User: How does a small helical protein grip a site where exposed hydrophobic side chains, on strands and loops, sit among charges of both signs? The target is an integrative and conjugative element protein of the TIGR02256 family, from Rhizobiaceae, possibly just one domain of it.

Target sequence: MQPDMIYAMGPKAYVLLPARVLAIMQSFVVGDEGQREAGGILIGSHRGDHIEIKDCTVPLRSDVRKRFLFDRKDRGHQKAAMTAWNSSGGTETFVGEWHSHPEDYPRPSSLDRSTWRDITMRENRKVIFMIVGRKELWAGWGKTGVIEPIYPVI

Starting minibinder, 87 residues: MSKEEKKELSETLKILKRIFAPNKLTKKQMIKAIKKMIKFLEDSDEDDKVSKKLLKILKKLLKIAKNSSEKDFKKKVIKKLIEALNA

Here is the predicted structure of the unmutated complex.
Amino acid sequence: MQPDMIYAMGPKAYVLLPARVLAIMQSFVVGDEGQREAGGILIGSHRGDHIEIKDCTVPLRSDVRKRFLFDRKDRGHQKAAMTAWNSSGGTETFVGEWHSHPEDYPRPSSLDRSTWRDITMRENRKVIFMIVGRKELWAGWGKTGVIEPIYPVI
Amino acid sequence: MSKEEKKELSETLKILKRIFAPNKLTKKQMIKAIKKMIKFLEDSDEDDKVSKKLLKILKKLLKIAKNSSEKDFKKKVIKKLIEALNA
């Protein structure tokens, strides 16, 4: 059983990715699911400068899934974030997004970076970005148009 | 430390406890993680009171983990984190 992953986002700032959420994302890069990009949002809590990921959404009916594109169109993703906010008494919310690349060692594309910059210009807080590949997870954070990679400490 | 600084340190120690208590880590994996956390903090050259205190705590956790058995290392590290939270 794989452990939870922990990333250093800054010297005093950590991101926790539960093994359960990682396993969900990994399920979309194997077999027939790995033929098209998948994705969703990350849901969790801000704890000071730290981010604790607690859940993710997965592809929904209205999303666009292609070999080199996942376009999150379904309103169910935003609805899931709103439900988490209401159910948690205002502590769980959108904290980022993830998508898959059907490759071993993913790197963000120029389209990924452009889309992410737009997201960071709308959000008041740090946003987590994750790309799951067959062998590796690429992770980063962004704020105000700047995207930086993060690296695991576990 | 100020009220804000104490809160910042407290939240960080709570996250470390959340990281280590439920996680299925070997002693070697925990030591490696703590060493990386220390390195990130030292490489930042941050000299504020929270950074200095956190660094001291991490170094104590590292020593405890290195000196503890595979059976006991997690319990002792968590005990130290709880002590630091209550200080």
């Amino acid at each position: 059983m794989q452990p939870d992953m922990i990333y250093a986002m800054g010297p005093k700032a950590y991101v926790l990715l539960p093994a359960r959420v990682l396993a969900i994302m990994q399920s979309f890069v194997v077999g027939d699911e790995g033929q098209r990009e998948a994705g969703g949002i990350l849901i969790g809590s801000h704890r000071g400068d730290h981010i604790e990921i607690k859940d993710c959404t997965v592809p929904l009916r209205s999303d666009v899934r292609k070999r080199f594109l996942f376009d999150r169109k379904d309103r169910g993703h935003q609805k899931a974030a709103m439900t988490a906010w209401n159910s948690s008494g205002g502590t769980e919310t959108f904290v980022g997004e993830w998508h898959s690349h059907p490759e071993d060692y993913p790197r963000p594309s120029s389209l990924d970076r452009s889309t992410w910059r737009d997201i960071t210009m709308r959000e008041n807080r740090k946003v987590i970005f994750m790309i799951v590949g067959r062998k590796e997870l690429w992770a980063g954070w962004g704020k105000t148009g700047v995207i930086e990679p993060i690296y695991p400490v576990i | 430390m100020s009220k804000e600084e104490k809160k910042e340190l407290s939240e960080t120690l709570k996250i470390l406890k959340r990281i280590f208590a439920p996680n299925k880590l070997t002693k070697k994996q925990m030591i490696k993680a703590i060493k990386k956390m220390i390195k990130f903090l030292e490489d930042s050259d941050e000299d504020d009171k929270v950074s200095k205190k956190l660094l001291k705590i991490l170094k104590k956790l590292l020593k405890i983990a290195k000196n503890s058995s595979e059976k006991d290392f997690k319990k002792k590290v968590i005990k130290k984190l709880i002590e630091a939270l209550n200080a």

Expert: It has to cover the nonpolar surface while leaving nearby charges with either partners or water. All the structures and binding effects we discuss are computed, not measured.

User: Binder Met37, in helix 2, packs against target Tyr14 and Val153, and Ser51, in helix 3, hydrogen-bonds to target Lys12. Tell me what Met37Trp + Ser51Asp does to affinity.

Expert: Lowers it sharply, by prediction. No reliable bound arrangement emerges, so there are no contacts to interpret. Tryptophan may be too bulky, but either mutation could be responsible. The starting design remains the baseline.

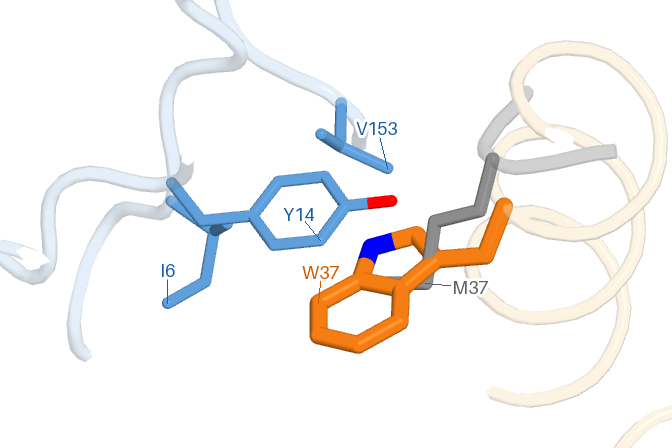
Met37Trp with target Ile6, Tyr14 and Val153; close-ups show the old side chain in gray, the new in orange and target residues in blue. Only one of the repeated predictions is pictured each time, with dashes for its possible hydrogen bonds; the description keeps to bonds found in a majority of the models.

User: Binder Asn23, in a loop, hydrogen-bonds to the backbone of target Asp4. What does Asn23Ile + Ser51Asp do to affinity?

Expert: Predicted affinity falls steeply. Asp51 forms a salt bridge with target Lys12, while Ile23 makes no lasting contact. Ser51Asp is common to both candidates, which makes it suspect despite that bridge, though it is never tested alone.

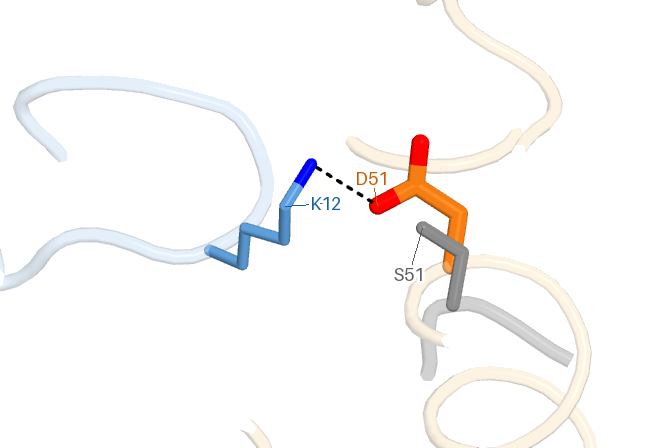
Ser51Asp with target Lys12.

User: Does Met37Phe alone, at the position touching target Tyr14 and Val153, weaken binding?

Expert: Yes, in the prediction it does. Phe37 keeps both partners and adds target Ile6, while binder Lys24 leaves target Met1. A rigid ring may fit less comfortably than flexible methionine, even while touching more.

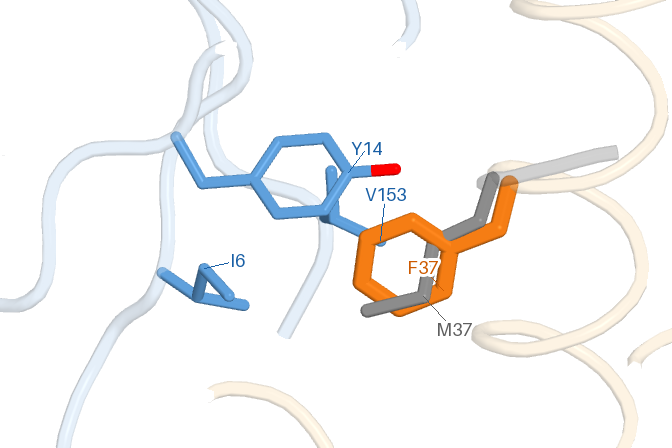
Met37Phe with target Ile6, Tyr14 and Val153.

User: Binder Phe40, in helix 2, rests on target Ala8 and Val153. Give me a call on Phe40Leu: keep, cut, or indifferent?

Expert: Keep; predicted binding improves, and this becomes the baseline. Leu40 packs against target Pro11 instead, and binder Val50 and Leu54 now reach target Lys12. The smaller side chain probably lets the binder settle against that loop.

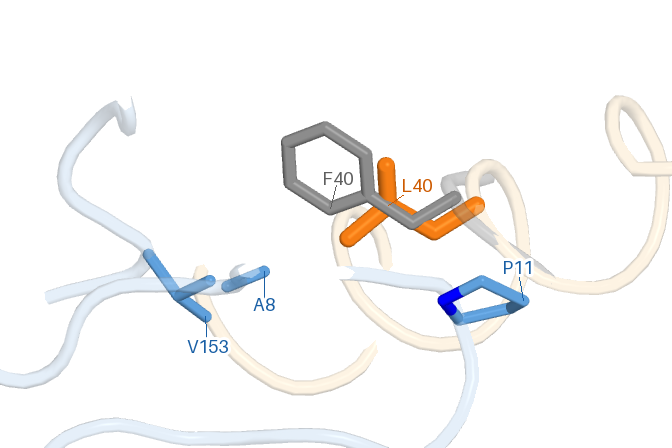
Phe40Leu with target Ala8, Pro11 and Val153.

User: In binder helix 1, Thr12 packs against and hydrogen-bonds to target His50. Arg18 pairs with target Asp4 and Glu52 and leans on target Leu16. Say we engineered in Thr12Tyr + Arg18Asn. Gain, loss, or no real change?

Expert: A predicted loss. Tyr12 touches target Lys12, Tyr14 and His50, moving its hydrogen bond to Tyr14. Asn18 only hydrogen-bonds to Glu52, and binder Ile15 slips off Tyr14. Crowding or the missing charge could each explain it.

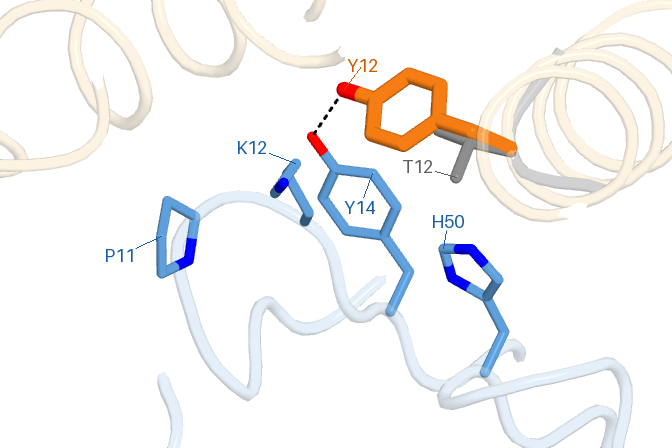
Thr12Tyr with target Pro11, Lys12, Tyr14 and His50.

User: Binder Lys14, in helix 1, only grazes target Arg47. Tell me what Lys14Glu does to affinity.

Expert: Leaves it about unchanged, as modelled. Glu14 finds no steady partner, and the salt bridge from binder Glu11 to Arg47 disappears. An opposite charge nearby apparently guarantees nothing, and Lys14 stays.

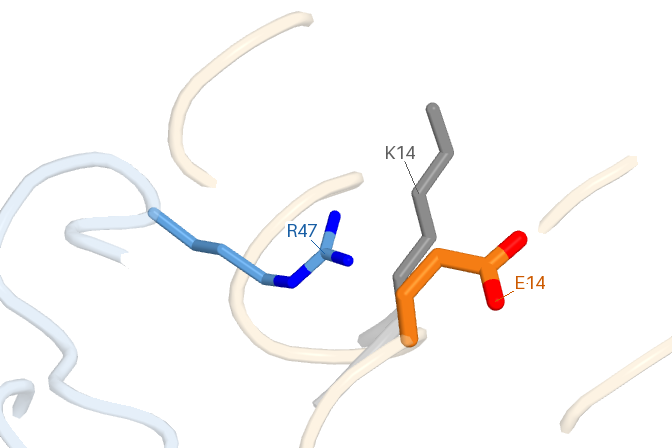
Lys14Glu with target Arg47.

User: Binder Asp47 sits in a loop with no lasting target contact. What does Asp47Thr do to affinity?

Expert: Nothing meaningful; predicted affinity holds steady. Thr47 doesn't engage the target either, so this side chain probably faces water. The baseline stands.

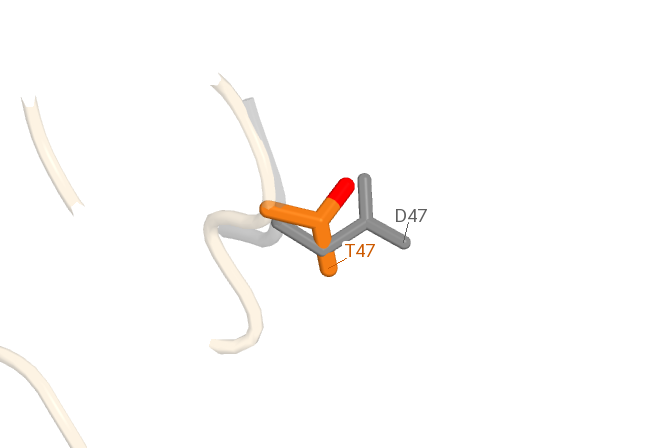
Asp47Thr, with no target residue close enough to draw.

User: Binder Leu41, in helix 2, lies against target Pro11 and Lys12. Does Leu41His weaken binding?

Expert: No, computed binding looks unaffected. His41 still packs on Pro11 and hydrogen-bonds to its backbone, but it and binder Leu54 lose touch with Lys12. The trade seems even, so the baseline keeps leucine.

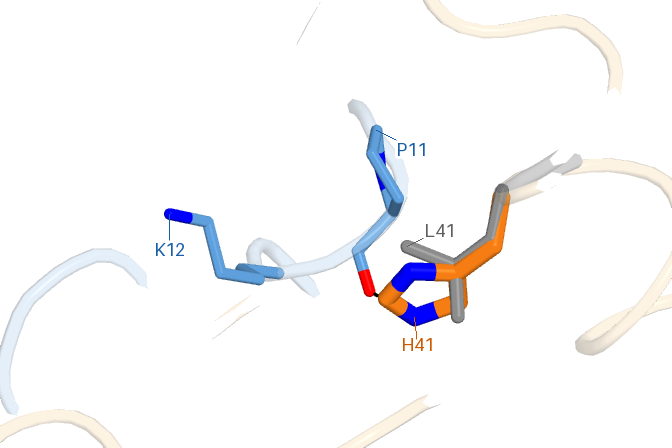
Leu41His with target Pro11 and Lys12.

User: Binder Asn23 now touches target Pro3 and Asp4, still with its backbone hydrogen bond. Your call on Asn23Glu: keep, cut, or indifferent?

Expert: Indifferent; predicted binding is flat, so it isn't adopted. Glu23 gives up those contacts, while binder Ile19 gains target Tyr14. The hydrogen bond looks dispensable, which adds to the suspicion of Ser51Asp in the earlier pair.

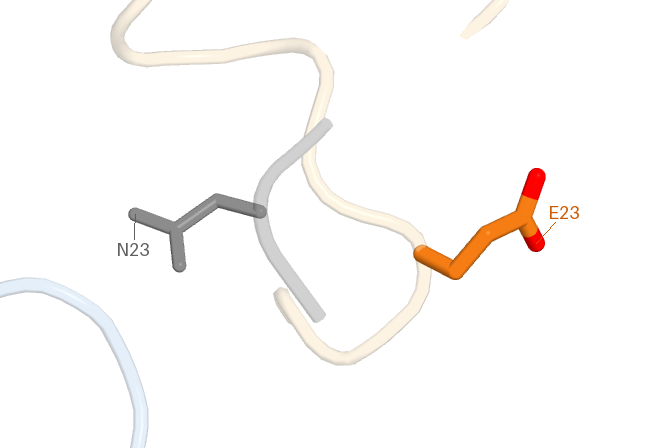
Asn23Glu, with the old binder laid onto the new pose and no target residue near enough to draw.

User: Binder Ile15, in helix 1, packs against target Tyr14, Arg47 and His50, and Val50, in helix 3, against target Lys12. Say we introduced Ile15Arg + Val50Phe. Gain, loss, or no real change?

Expert: A large predicted loss. Arg15 pairs with target Glu52, but leaves Tyr14 and sits close to positive Arg47. Phe50 still touches Lys12. Binder Glu8 and Glu11 lose their salt bridges to Lys12 and Arg47. Charge at a nonpolar position is a plausible cause, though the bulkier Phe50 could contribute.

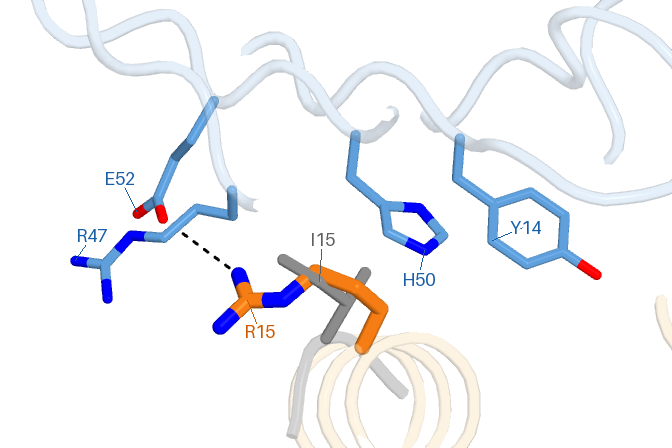
Ile15Arg with target Tyr14, Arg47, His50 and Glu52.

User: Binder Ala33, in helix 2, touches target Ile154. Tell me what Ala33Leu does to affinity.

Expert: Leaves it much the same in the prediction. Leu33 contacts target Val153 instead, while binder Leu25 loses Ile154 and Ile15 loses Tyr14. The extra bulk seems merely to redistribute packing, so alanine stays.

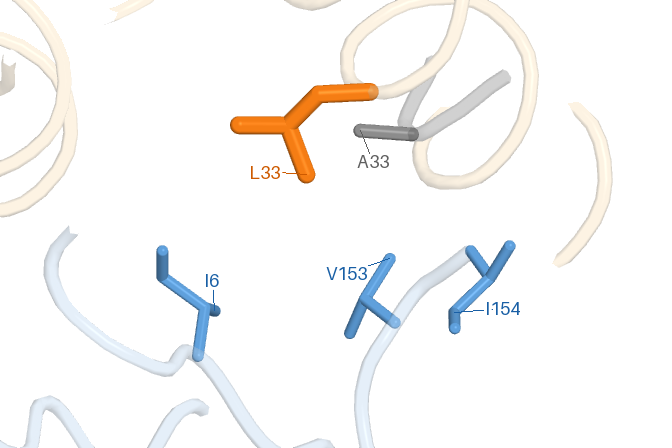
Ala33Leu with target Ile6, Val153 and Ile154.

User: Binder Phe20, in helix 1, just brushes target Ile154, and loop residue Asp48 pairs with target Lys12. What does Phe20Leu + Asp48Glu do to affinity?

Expert: Lowers it, as computed. Glu48 keeps the salt bridge and Leu20 has no steady target contact, so the contacts explain little. Phe20 might support the binder's own fold, or the longer acid might fit less well.

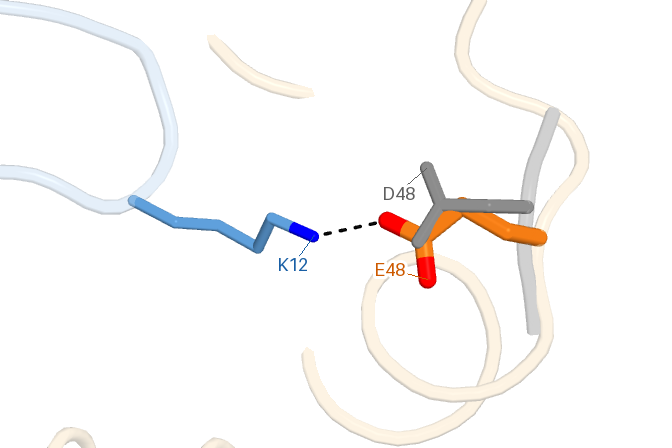
Asp48Glu with target Lys12.

User: Binder Arg18 reaches target Asp4, Glu52 and Leu16, and Leu41 lies on target Pro11 and Lys12. Does Arg18Lys + Leu41His weaken binding?

Expert: No, it is predicted to strengthen it, and both mutations enter the baseline. Lys18 packs and pairs with Glu52, letting go of Asp4 and Leu16, although it nears target Arg47. His41 again hydrogen-bonds to the Pro11 backbone, and binder Ile19 gains target Tyr14 and Leu16. Since Leu41His alone is neutral, the gain probably comes from Lys18 or the combination. Slimmer lysine may make room for Ile19.

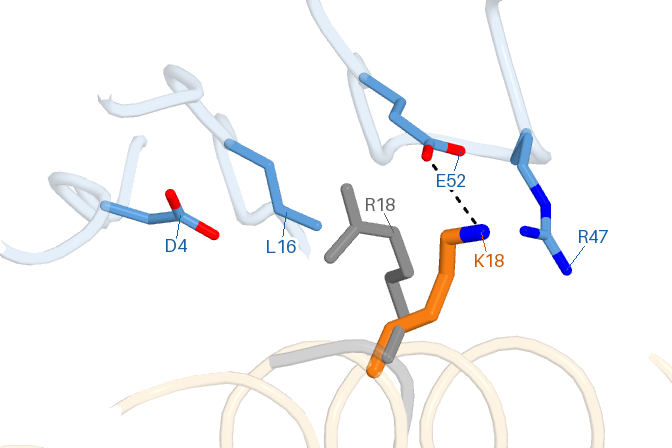
Arg18Lys with target Asp4, Leu16, Arg47 and Glu52.

User: Binder Lys24, in a loop, now has no steady partner on the target. Keep, cut, or indifferent on Lys24Pro?

Expert: Indifferent; modelled binding is flat. Pro24 touches target Pro3, but this peripheral contact seems worth little, and the baseline stands.

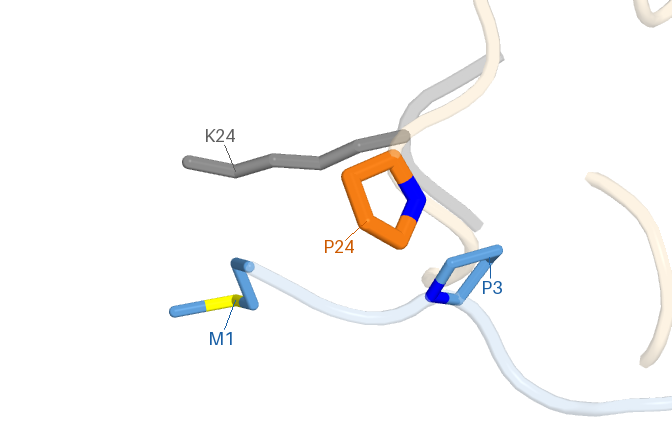
Lys24Pro with target Met1 and Pro3.

User: Binder Ile15 still sits on target Tyr14, Arg47 and His50, and Met37 on Tyr14. Say we made Ile15His + Met37Arg. Gain, loss, or no real change?

Expert: A heavy predicted loss, with no trustworthy bound structure to inspect. Both mutations put polar groups where nonpolar ones cover Tyr14, which is a likely reason, but their effects can't be separated.

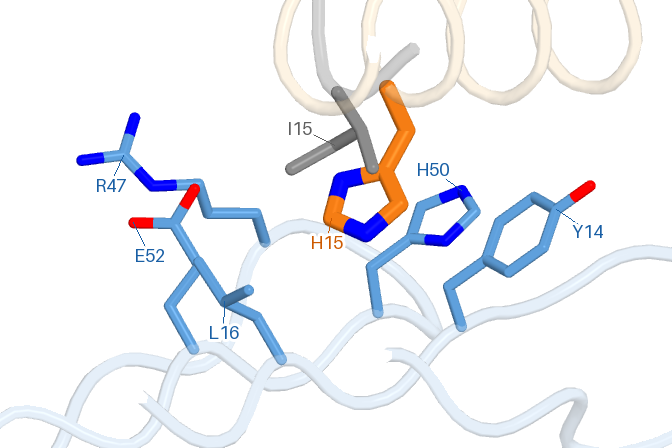
Ile15His with target Tyr14, Leu16, Arg47, His50 and Glu52.

User: Which design comes out best overall?

Expert: The one carrying Arg18Lys + Phe40Leu + Leu41His. It is predicted to bind far better than the start, with a confidently modelled interface.

Final sequence: MSKEEKKELSETLKILKKIFAPNKLTKKQMIKAIKKMIKLHEDSDEDDKVSKKLLKILKKLLKIAKNSSEKDFKKKVIKKLIEALNA

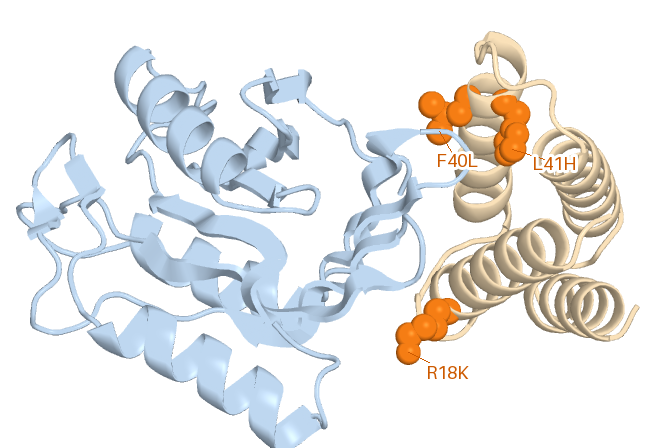
The whole final complex, with the target pale blue, the binder pale orange and side chains that differ from the start as orange spheres.

User: So what does this target want from a binder?

Expert: The predictions favor medium-sized, nonaromatic hydrophobic side chains over its strands and adjoining loop. Binder Ile15, Ile19 and Met37 cover target Tyr14, and Leu40 suits target Pro11 better than phenylalanine does. Position 41 accepts leucine or a histidine that bonds to the Pro11 backbone.

Around that patch, they favor matched polar partners. Target Lys12 is held by binder Glu8, Glu46, Asp48 and Ser51, with Val50 and Leu54 packed against it. Binder Glu11 meets target Arg47, Thr12 meets His50, and Lys18 meets Glu52.

They argue against aromatic bulk at binder positions 37 and 40 and, less certainly because the mutations come in pairs, against polar replacements at 15 and 37 or aspartate at 51. The single changes tried at binder positions 14, 23, 24, 33 and 47 matter little. An added contact or salt bridge is not enough by itself: the predictions favor side chains that let their neighbors fit too.